The binder covers a patch of helices, strands and loops, with both charged and nonpolar side chains, on molybdopterin guanine dinucleotide biosynthesis protein MoaE from Euryarchaeota. All structures and binding effects here are computed estimates that experiments would have to confirm.

Target: MIGDLASENVVLRDPTVDEVIAALPRFEDHYTIEGLVRELKRECGVSRAGAILTFNGIVREWTGTERTDHMDFDDTVDALVESLRREMEAVPGIIGARFYHRKGRLYAGEDITYIALLAEHREEAFAAAIRAIDRLKRELHDVEK

Starting design: MTELERTKQRADEAQREAHEFGKRVDRDSPEDMAKYRRLKALEIIAVRNYVRAARKHAAENGLTYRNGYANAY

Co-folded model of the target and the binder:
Amino acid sequence: MIGDLASENVVLRDPTVDEVIAALPRFEDHYTIEGLVRELKRECGVSRAGAILTFNGIVREWTGTERTDHMDFDDTVDALVESLRREMEAVPGIIGARFYHRKGRLYAGEDITYIALLAEHREEAFAAAIRAIDRLKRELHDVEK
Amino acid sequence: MTELERTKQRADEAQREAHEFGKRVDRDSPEDMAKYRRLKALEIIAVRNYVRAARKHAAENGLTYRNGYANAY
């Protein structure tokens, strides 16, 4: 369970600058949904595909009267995201999944996450994406109460 | 200065530097892109140190650390 990582952890040692650089996507500011879709089609093949689903999460500035100016994400998010990507790919009917979460300080209106699914049918794509997004938000929420 | 205050200051400084260079980076320049990627890496490390300190502070004081994700999409 990834929630326990909020108190330690355990899974990652402090990285060097070079290790963080090596782990960055090739084009951090150029990473795009279109690029993920292109990669999926190329790497997984489309012969059984009937649907592509994409999701782009962004920083919402206003929730009622609460303003969010920015969010801070470090590299520990990468392990959770990879786990969820694998879970989505394991769903029958999902041919391939890509899932990327931006890191550092993200300001209101900026992208947070990109999901791209290649699927046989639309139903498994929507179900897998909804479940993964719900789990992402739950696992990244610390206990607020 | 506390660890929480120190790490926050370093994260703010690293973010500011990466943000300002990012506004002028020449994306066709390998040298500029290498510098930009290094600045982003330093920001990520600084944010990691801050988040760790903030979680520790919250735990020690019976508070909840909030990363803002409750307000995301």

The 73-residue minibinder has two helices and a looping tail. Each design is made from, and compared with, the best so far, called the parent.

## Design 1: Two lysines

Were the binder to carry K8N+K23L, how would it fare against the parent?

Prediction: Likely far better.

In helix 1, Lys8 has no lasting target contact, whereas Asn8 hydrogen-bonds to target Arg105. A neutral amide plausibly suits that arginine better than another positive charge. Position 23 makes no stable contact as either residue, yet the gain belongs to the pair. Both edits carry forward.

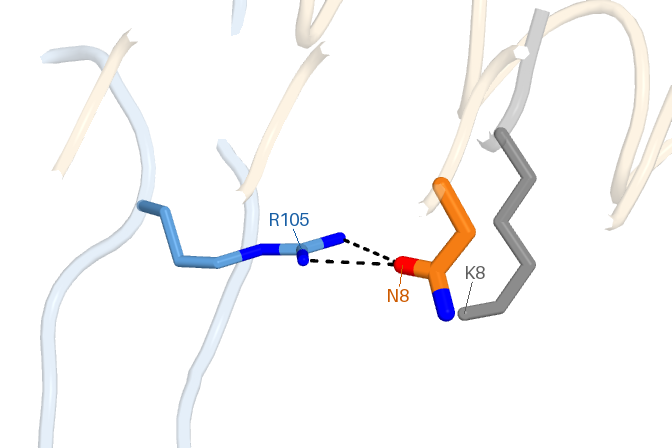
K8N beside target Arg105, with the old side chain gray, the new one orange and target residues blue. In every panel, a dashed line is a polar contact in that particular model; a bond that most other predictions lack is treated as absent in the text.

## Design 2: Along helix 2

After R37F+V47E, how well does this binder bind?

Prediction: Probably far less well than before.

Phe37 keeps Arg37's contact with target Leu24 but cannot make its hydrogen bonds to the backbone of Ile21 and Pro25. Val47 rests against target Asp72, Phe73, Gly104 and Arg105. Glu47 gains a hydrogen bond to the Arg105 backbone but brings negative charge close to Asp72. Lost bonds and repulsion could both contribute.

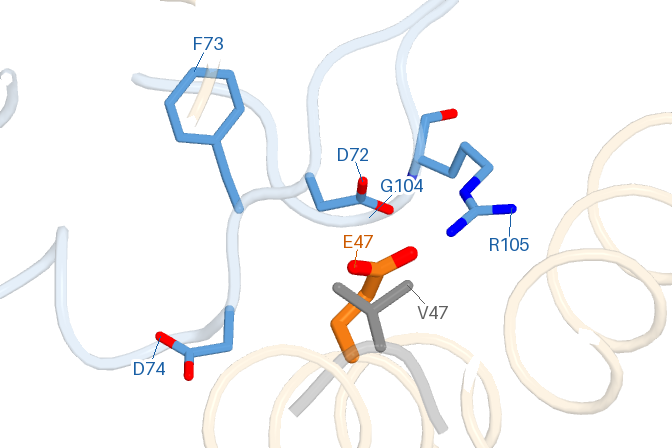
V47E with target Asp72, Phe73, Asp74, Gly104 and Arg105.

## Design 3: Helix 1 and the tail

What happens to binding if we go with N8K+T64P?

Prediction: It gets much weaker.

Restoring Lys8 removes the hydrogen bond to target Arg105. In the tail, Thr64 only grazes target Asp142 and Val143, while Pro64 leans on Glu144. The result fits a preference for asparagine over lysine at position 8, although proline may also constrain the tail unfavorably.

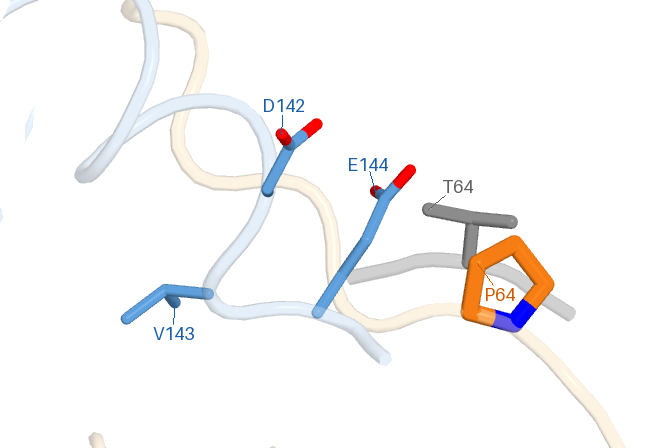
T64P with target Asp142, Val143 and Glu144.

## Design 4: Helix 1 and the connecting loop

Is N8D+V25Y deleterious to binding?

Prediction: No, it is neutral.

Asp8 replaces Asn8's hydrogen bond to target Arg105 with a salt bridge. Position 25, between the helices, has no persistent target contact as valine or tyrosine. Either an amide or a carboxylate seems able to serve Arg105. The parent stays.

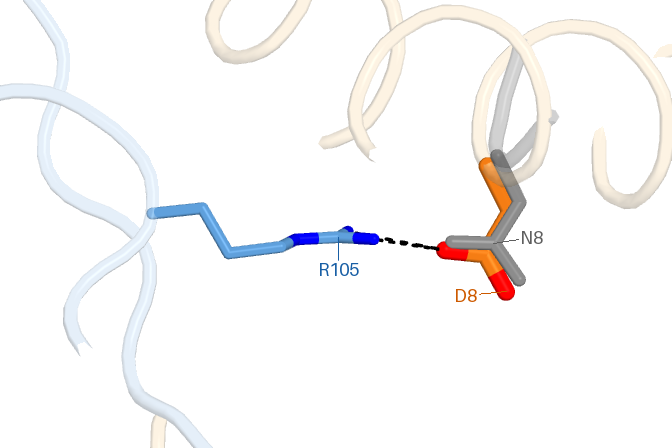
N8D beside target Arg105.

## Design 5: An arginine and a glycine

Should the R48N+G68F variant bind worse than the parent?

Prediction: Yes, worse.

From helix 2, Arg48 forms salt bridges with target Asp14 and Asp75. The shorter, uncharged Asn48 hydrogen-bonds to Asp75 but loses both bridges. In the tail, Phe68 lies against target Glu66, Thr68 and Met71, where glycine only brushed Met71. The added contact apparently cannot offset the lost charge pairing, or carries its own cost.

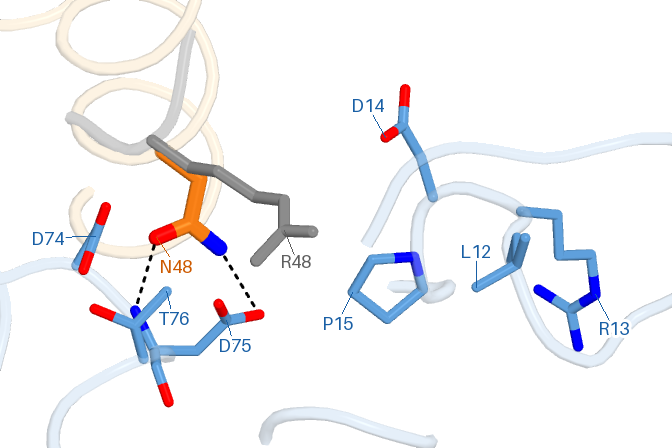
R48N with target Asp14, Pro15, Asp74 and Asp75.

## Design 6: An isoleucine and an asparagine

How would a binder carrying I45L+N71D fare against the parent?

Prediction: Likely better.

On helix 2, Leu45 keeps Ile45's contacts with target Val17 and Val20 and also reaches Pro15, perhaps fitting this nonpolar patch more fully. In the tail, Asp71 gives up Asn71's contacts with target Thr63 and Glu66 for a salt bridge to Lys137, keeping a backbone hydrogen bond to Arg60. Either edit could be responsible, and both carry forward into the new parent.

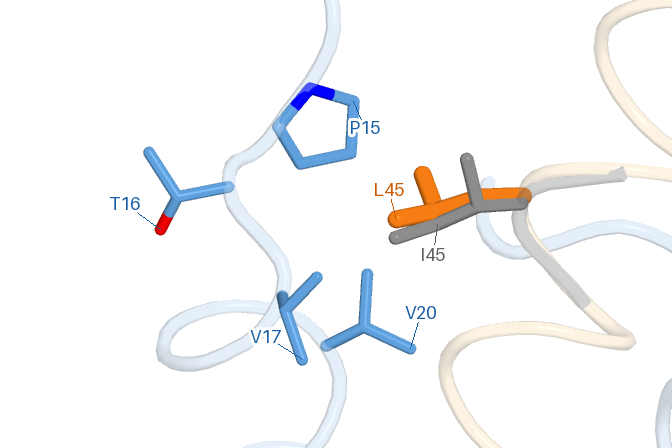
I45L with target Pro15, Thr16, Val17 and Val20.

## Design 7: A tyrosine on each helix

After Q15Y+E43Y, how well does the binder bind?

Prediction: Probably far less well.

On helix 1, Gln15 touches target Arg105 and Tyr107, but Tyr15 keeps only Tyr107. On helix 2, Tyr43 retains Glu43's contact with target Gly104 and its hydrogen bond to the Arg105 backbone. Binder Ile44, however, loses target Asp74 and Asp75. The bulky rings may disturb how the helices sit, and removing a negative charge near Arg105 may add to the cost.

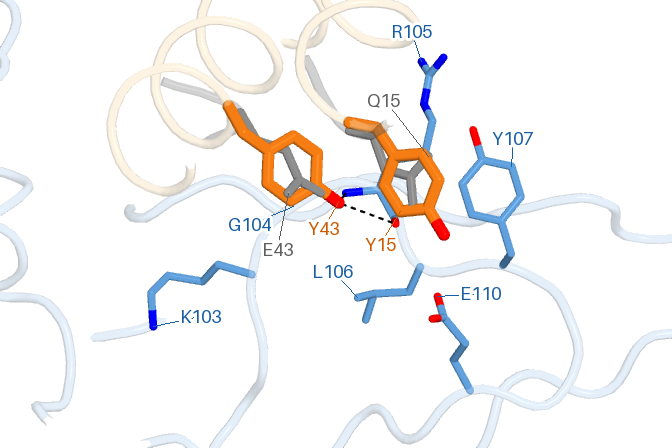
Q15Y+E43Y with target Gly104, Arg105 and Tyr107.

## Design 8: An alanine and a tyrosine

What happens to binding with A11W+Y65M?

Prediction: It gets much weaker.

In the parent, Ala11 on helix 1 lightly touches target Arg105, and Tyr65 in the tail skims target Asp72 and Val143. The variant cannot be placed reliably on the target, so its contacts are unknown. Tryptophan may be too large for the space alanine occupies, but that is a guess.

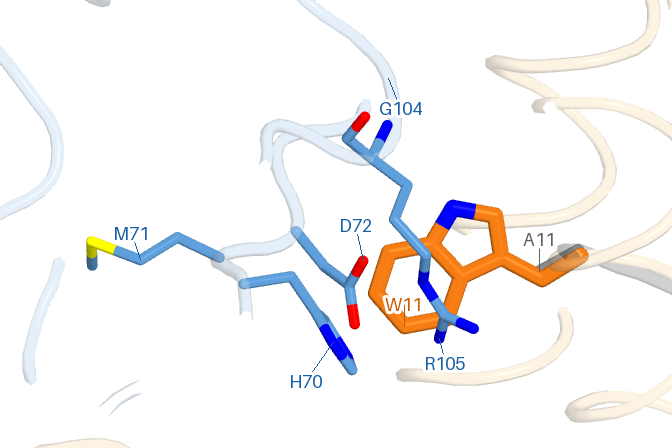
A11W laid onto the parent's pose, with target Met71, Asp72, Gly104 and Arg105.

## Design 9: Two acidic residues

Is E43D+D71N deleterious to binding?

Prediction: Yes, strongly so.

On helix 2, the shorter Asp43 keeps Glu43's contacts with target Gly104 and Arg105. In the tail, Asn71 trades the salt bridge to target Lys137 for contacts with Thr63, Glu66 and Thr68, while binder Asn67 loses its hold on target Met71 and Asp72. A rearranged tail may contribute, but these contacts do not clearly explain so large a drop.

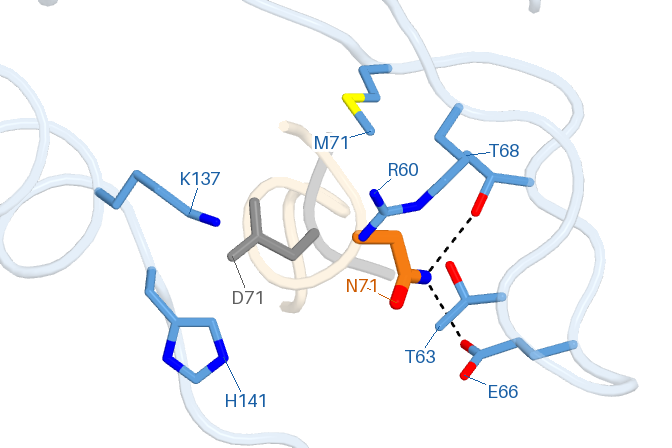
D71N with target Arg60, Thr63, Glu66, Thr68 and Lys137.

## Design 10: A valine and an arginine

Should the V51P+R66V variant bind worse than the parent?

Prediction: Yes, far worse.

Val51 makes only glancing contact with target Asp72 and Asp74, and Pro51 has no stable contact. Proline lacks the backbone NH that a helix needs, so it may distort helix 2. In the tail, Val66 touches target Glu144 but cannot replace Arg66's salt bridge to target Glu66. Both changes are plausible causes.

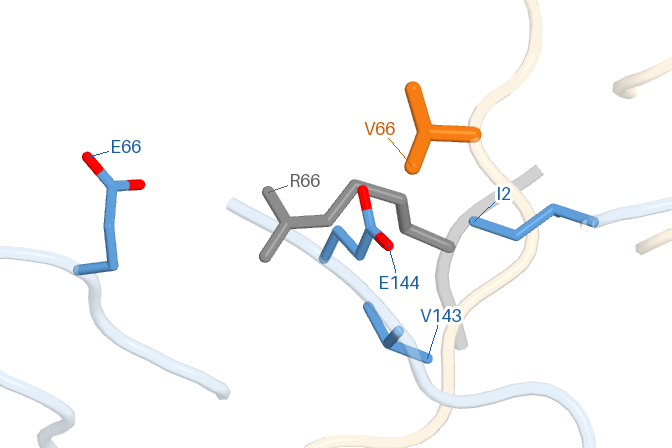
R66V with target Glu66, Val143 and Glu144.

## Design 11: Neighbors on helix 2

Were the binder to carry E43Q+I44H, how would it fare?

Prediction: Likely far worse than the parent.

Gln43 loses Glu43's hydrogen bond to the backbone of target Arg105. Ile44 nestles among target Val20, Asp74, Asp75 and Lys103, whereas His44 keeps only Lys103, adding a hydrogen bond to its backbone. A flat, polar ring seems a poor substitute for the branched hydrocarbon, though the edit at 43 may matter as much.

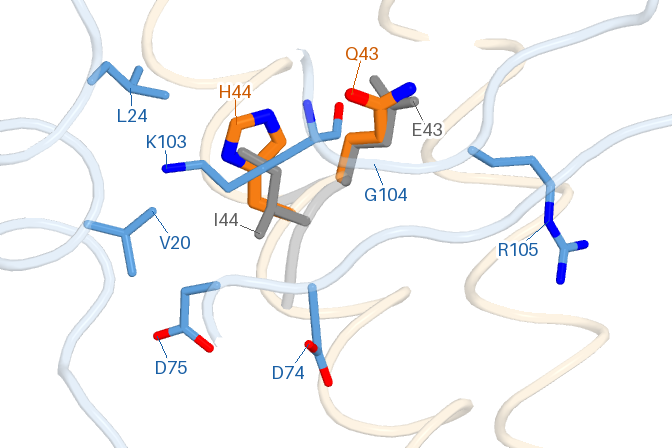
E43Q+I44H with target Val20, Asp74, Asp75, Lys103 and Arg105.

## Design 12: Two smaller side chains

After L45V+R66S, how well does this binder bind?

Prediction: Probably less well than before.

On helix 2, Val45 loses Leu45's contact with target Pro15 and only just reaches Val17 and Val20. In the tail, Ser66 drops the salt bridge to target Glu66 and merely brushes Glu144. Both replacements appear too short for the job, and serine also lacks the charge.

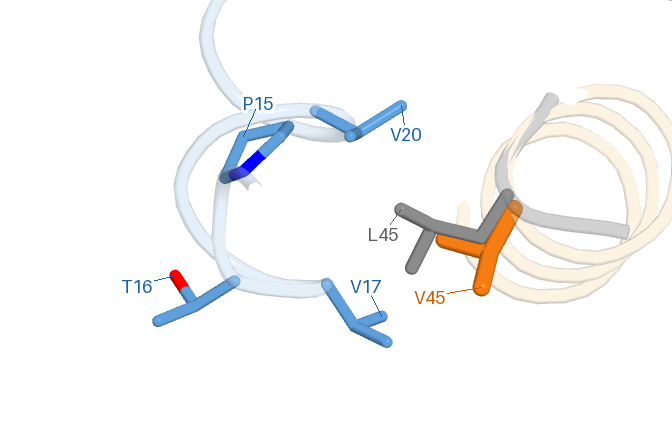
L45V with target Pro15, Thr16, Val17 and Val20.

## Design 13: Positions 48 and 68

What happens to binding if we go with R48Q+G68D?

Prediction: It weakens greatly.

On helix 2, Gln48 still touches target Asp74 but loses Pro15 and the salt bridges to Asp14 and Asp75. In the tail, Asp68 gives up Gly68's backbone hydrogen bond to target Thr68. As in Design 5, the acidic patch appears to want arginine, but both designs also replace Gly68, whose flexibility may matter.

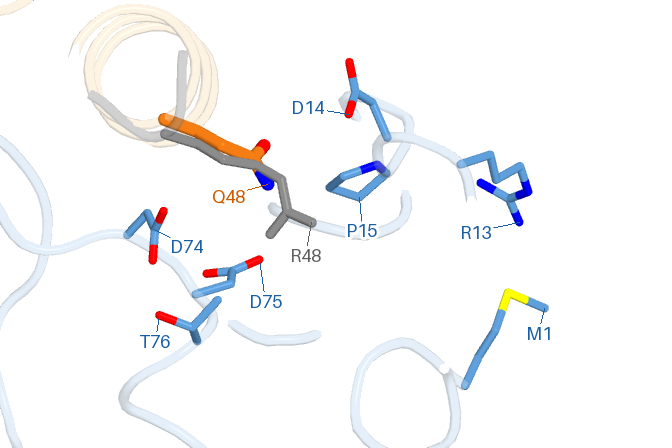
R48Q with target Asp14, Pro15, Asp74 and Asp75.

## Design 14: Two added charges

Is M33K+Y65E deleterious to binding?

Prediction: Yes, it is deleterious.

Met33, early in helix 2, has no lasting target contact, while Lys33 meets target Phe27 and forms a salt bridge with Glu28. In the tail, Glu65 loses Tyr65's light contacts with target Asp72 and Val143. A carboxylate may be unwelcome near that acidic surface, and the new salt bridge does not deliver a net gain.

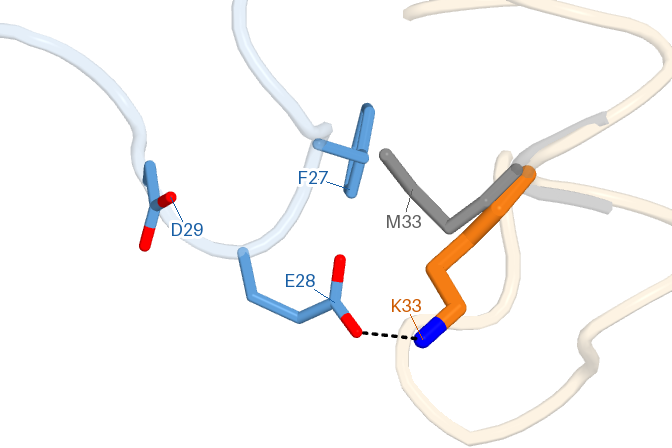
M33K with target Phe27, Glu28 and Asp29.

## Design 15: Within the tail

Should the T64E+D71L variant bind worse than the parent?

Prediction: No, about the same.

Glu64 touches target Lys145, where Thr64 touched Val143. Leu71 loses both the salt bridge to target Lys137 and the backbone hydrogen bond to Arg60. Unless Glu64 compensates, that bridge seems dispensable, which cautions against crediting Asp71 for Design 6 or blaming its loss for Design 9. The parent stays.

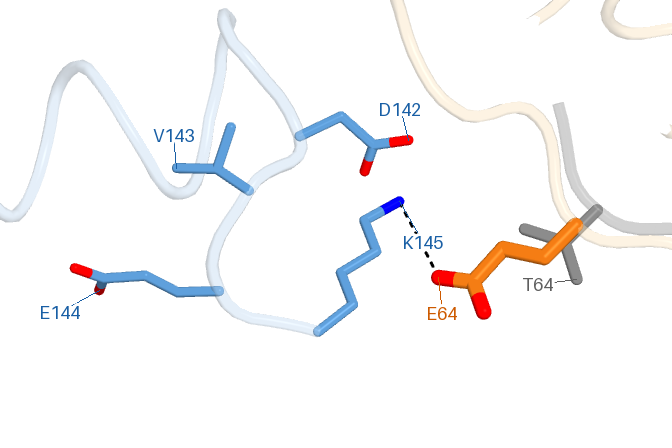
T64E with target Val143, Glu144 and Lys145.

## Design 16: Two alanines

How would a binder carrying A41M+A70G fare against the parent?

Prediction: Likely worse.

On helix 2, Ala41 sits against target Val20 and Ile21, while Met41 contacts Val20 and Phe27. The binder shifts, and its Arg37 loses hydrogen bonds to the backbone of target Ile21 and Leu24, suggesting that methionine is too bulky here. In the tail, Gly70 also loses Ala70's contact with target Glu66.

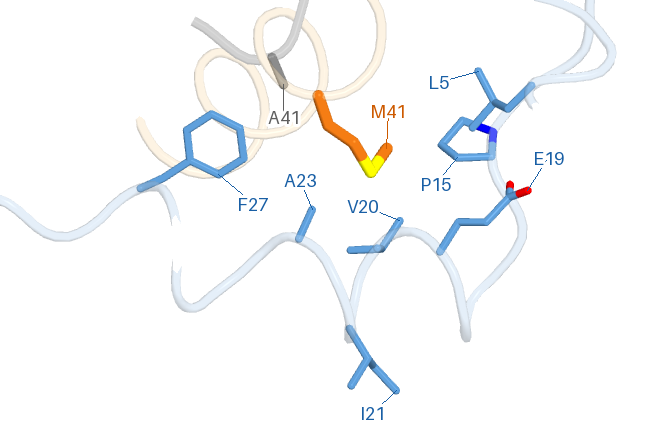
A41M with target Val20, Ile21 and Phe27.

## What this target wants

The best overall is Design 6, carrying K8N+K23L+I45L+N71D, and it is predicted to bind far better than the starting design.

Final design: MTELERTNQRADEAQREAHEFGLRVDRDSPEDMAKYRRLKALEILAVRNYVRAARKHAAENGLTYRNGYADAY

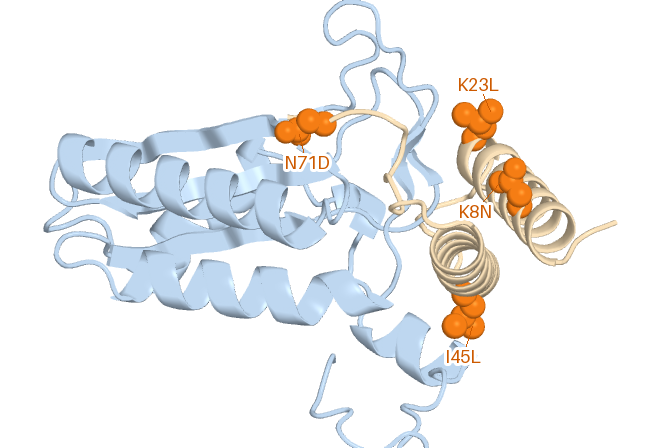
The whole final complex, with the target pale blue, the binder pale orange and side chains that differ from the start as orange spheres.

Because edits come in pairs, preferences at single positions are inferences. Helix 2 carries much of the interface. There the predictions favor a small Ala41 and aliphatic Ile44 and Leu45 against the patch around target Val20, with an uncharged Val47 beside target Asp72. They favor arginine at 37, to donate hydrogen bonds to the target backbone, and at 48, to pair with target Asp14 and Asp75.

Around target Arg105, they favor asparagine or aspartate at binder position 8, along with Ala11, Gln15 and Glu43; every design replacing Glu43 is predicted to be far weaker. In the tail, they favor Arg66 opposite target Glu66 and keeping Tyr65 and Gly68, while positions 64 and 71 tolerate some change.

The predictions argue against lysine at 8, bulk at 11 or 41, proline at 51 or 64, negative charge near target Asp72, and neutral replacements for Arg37, Arg48 or Arg66.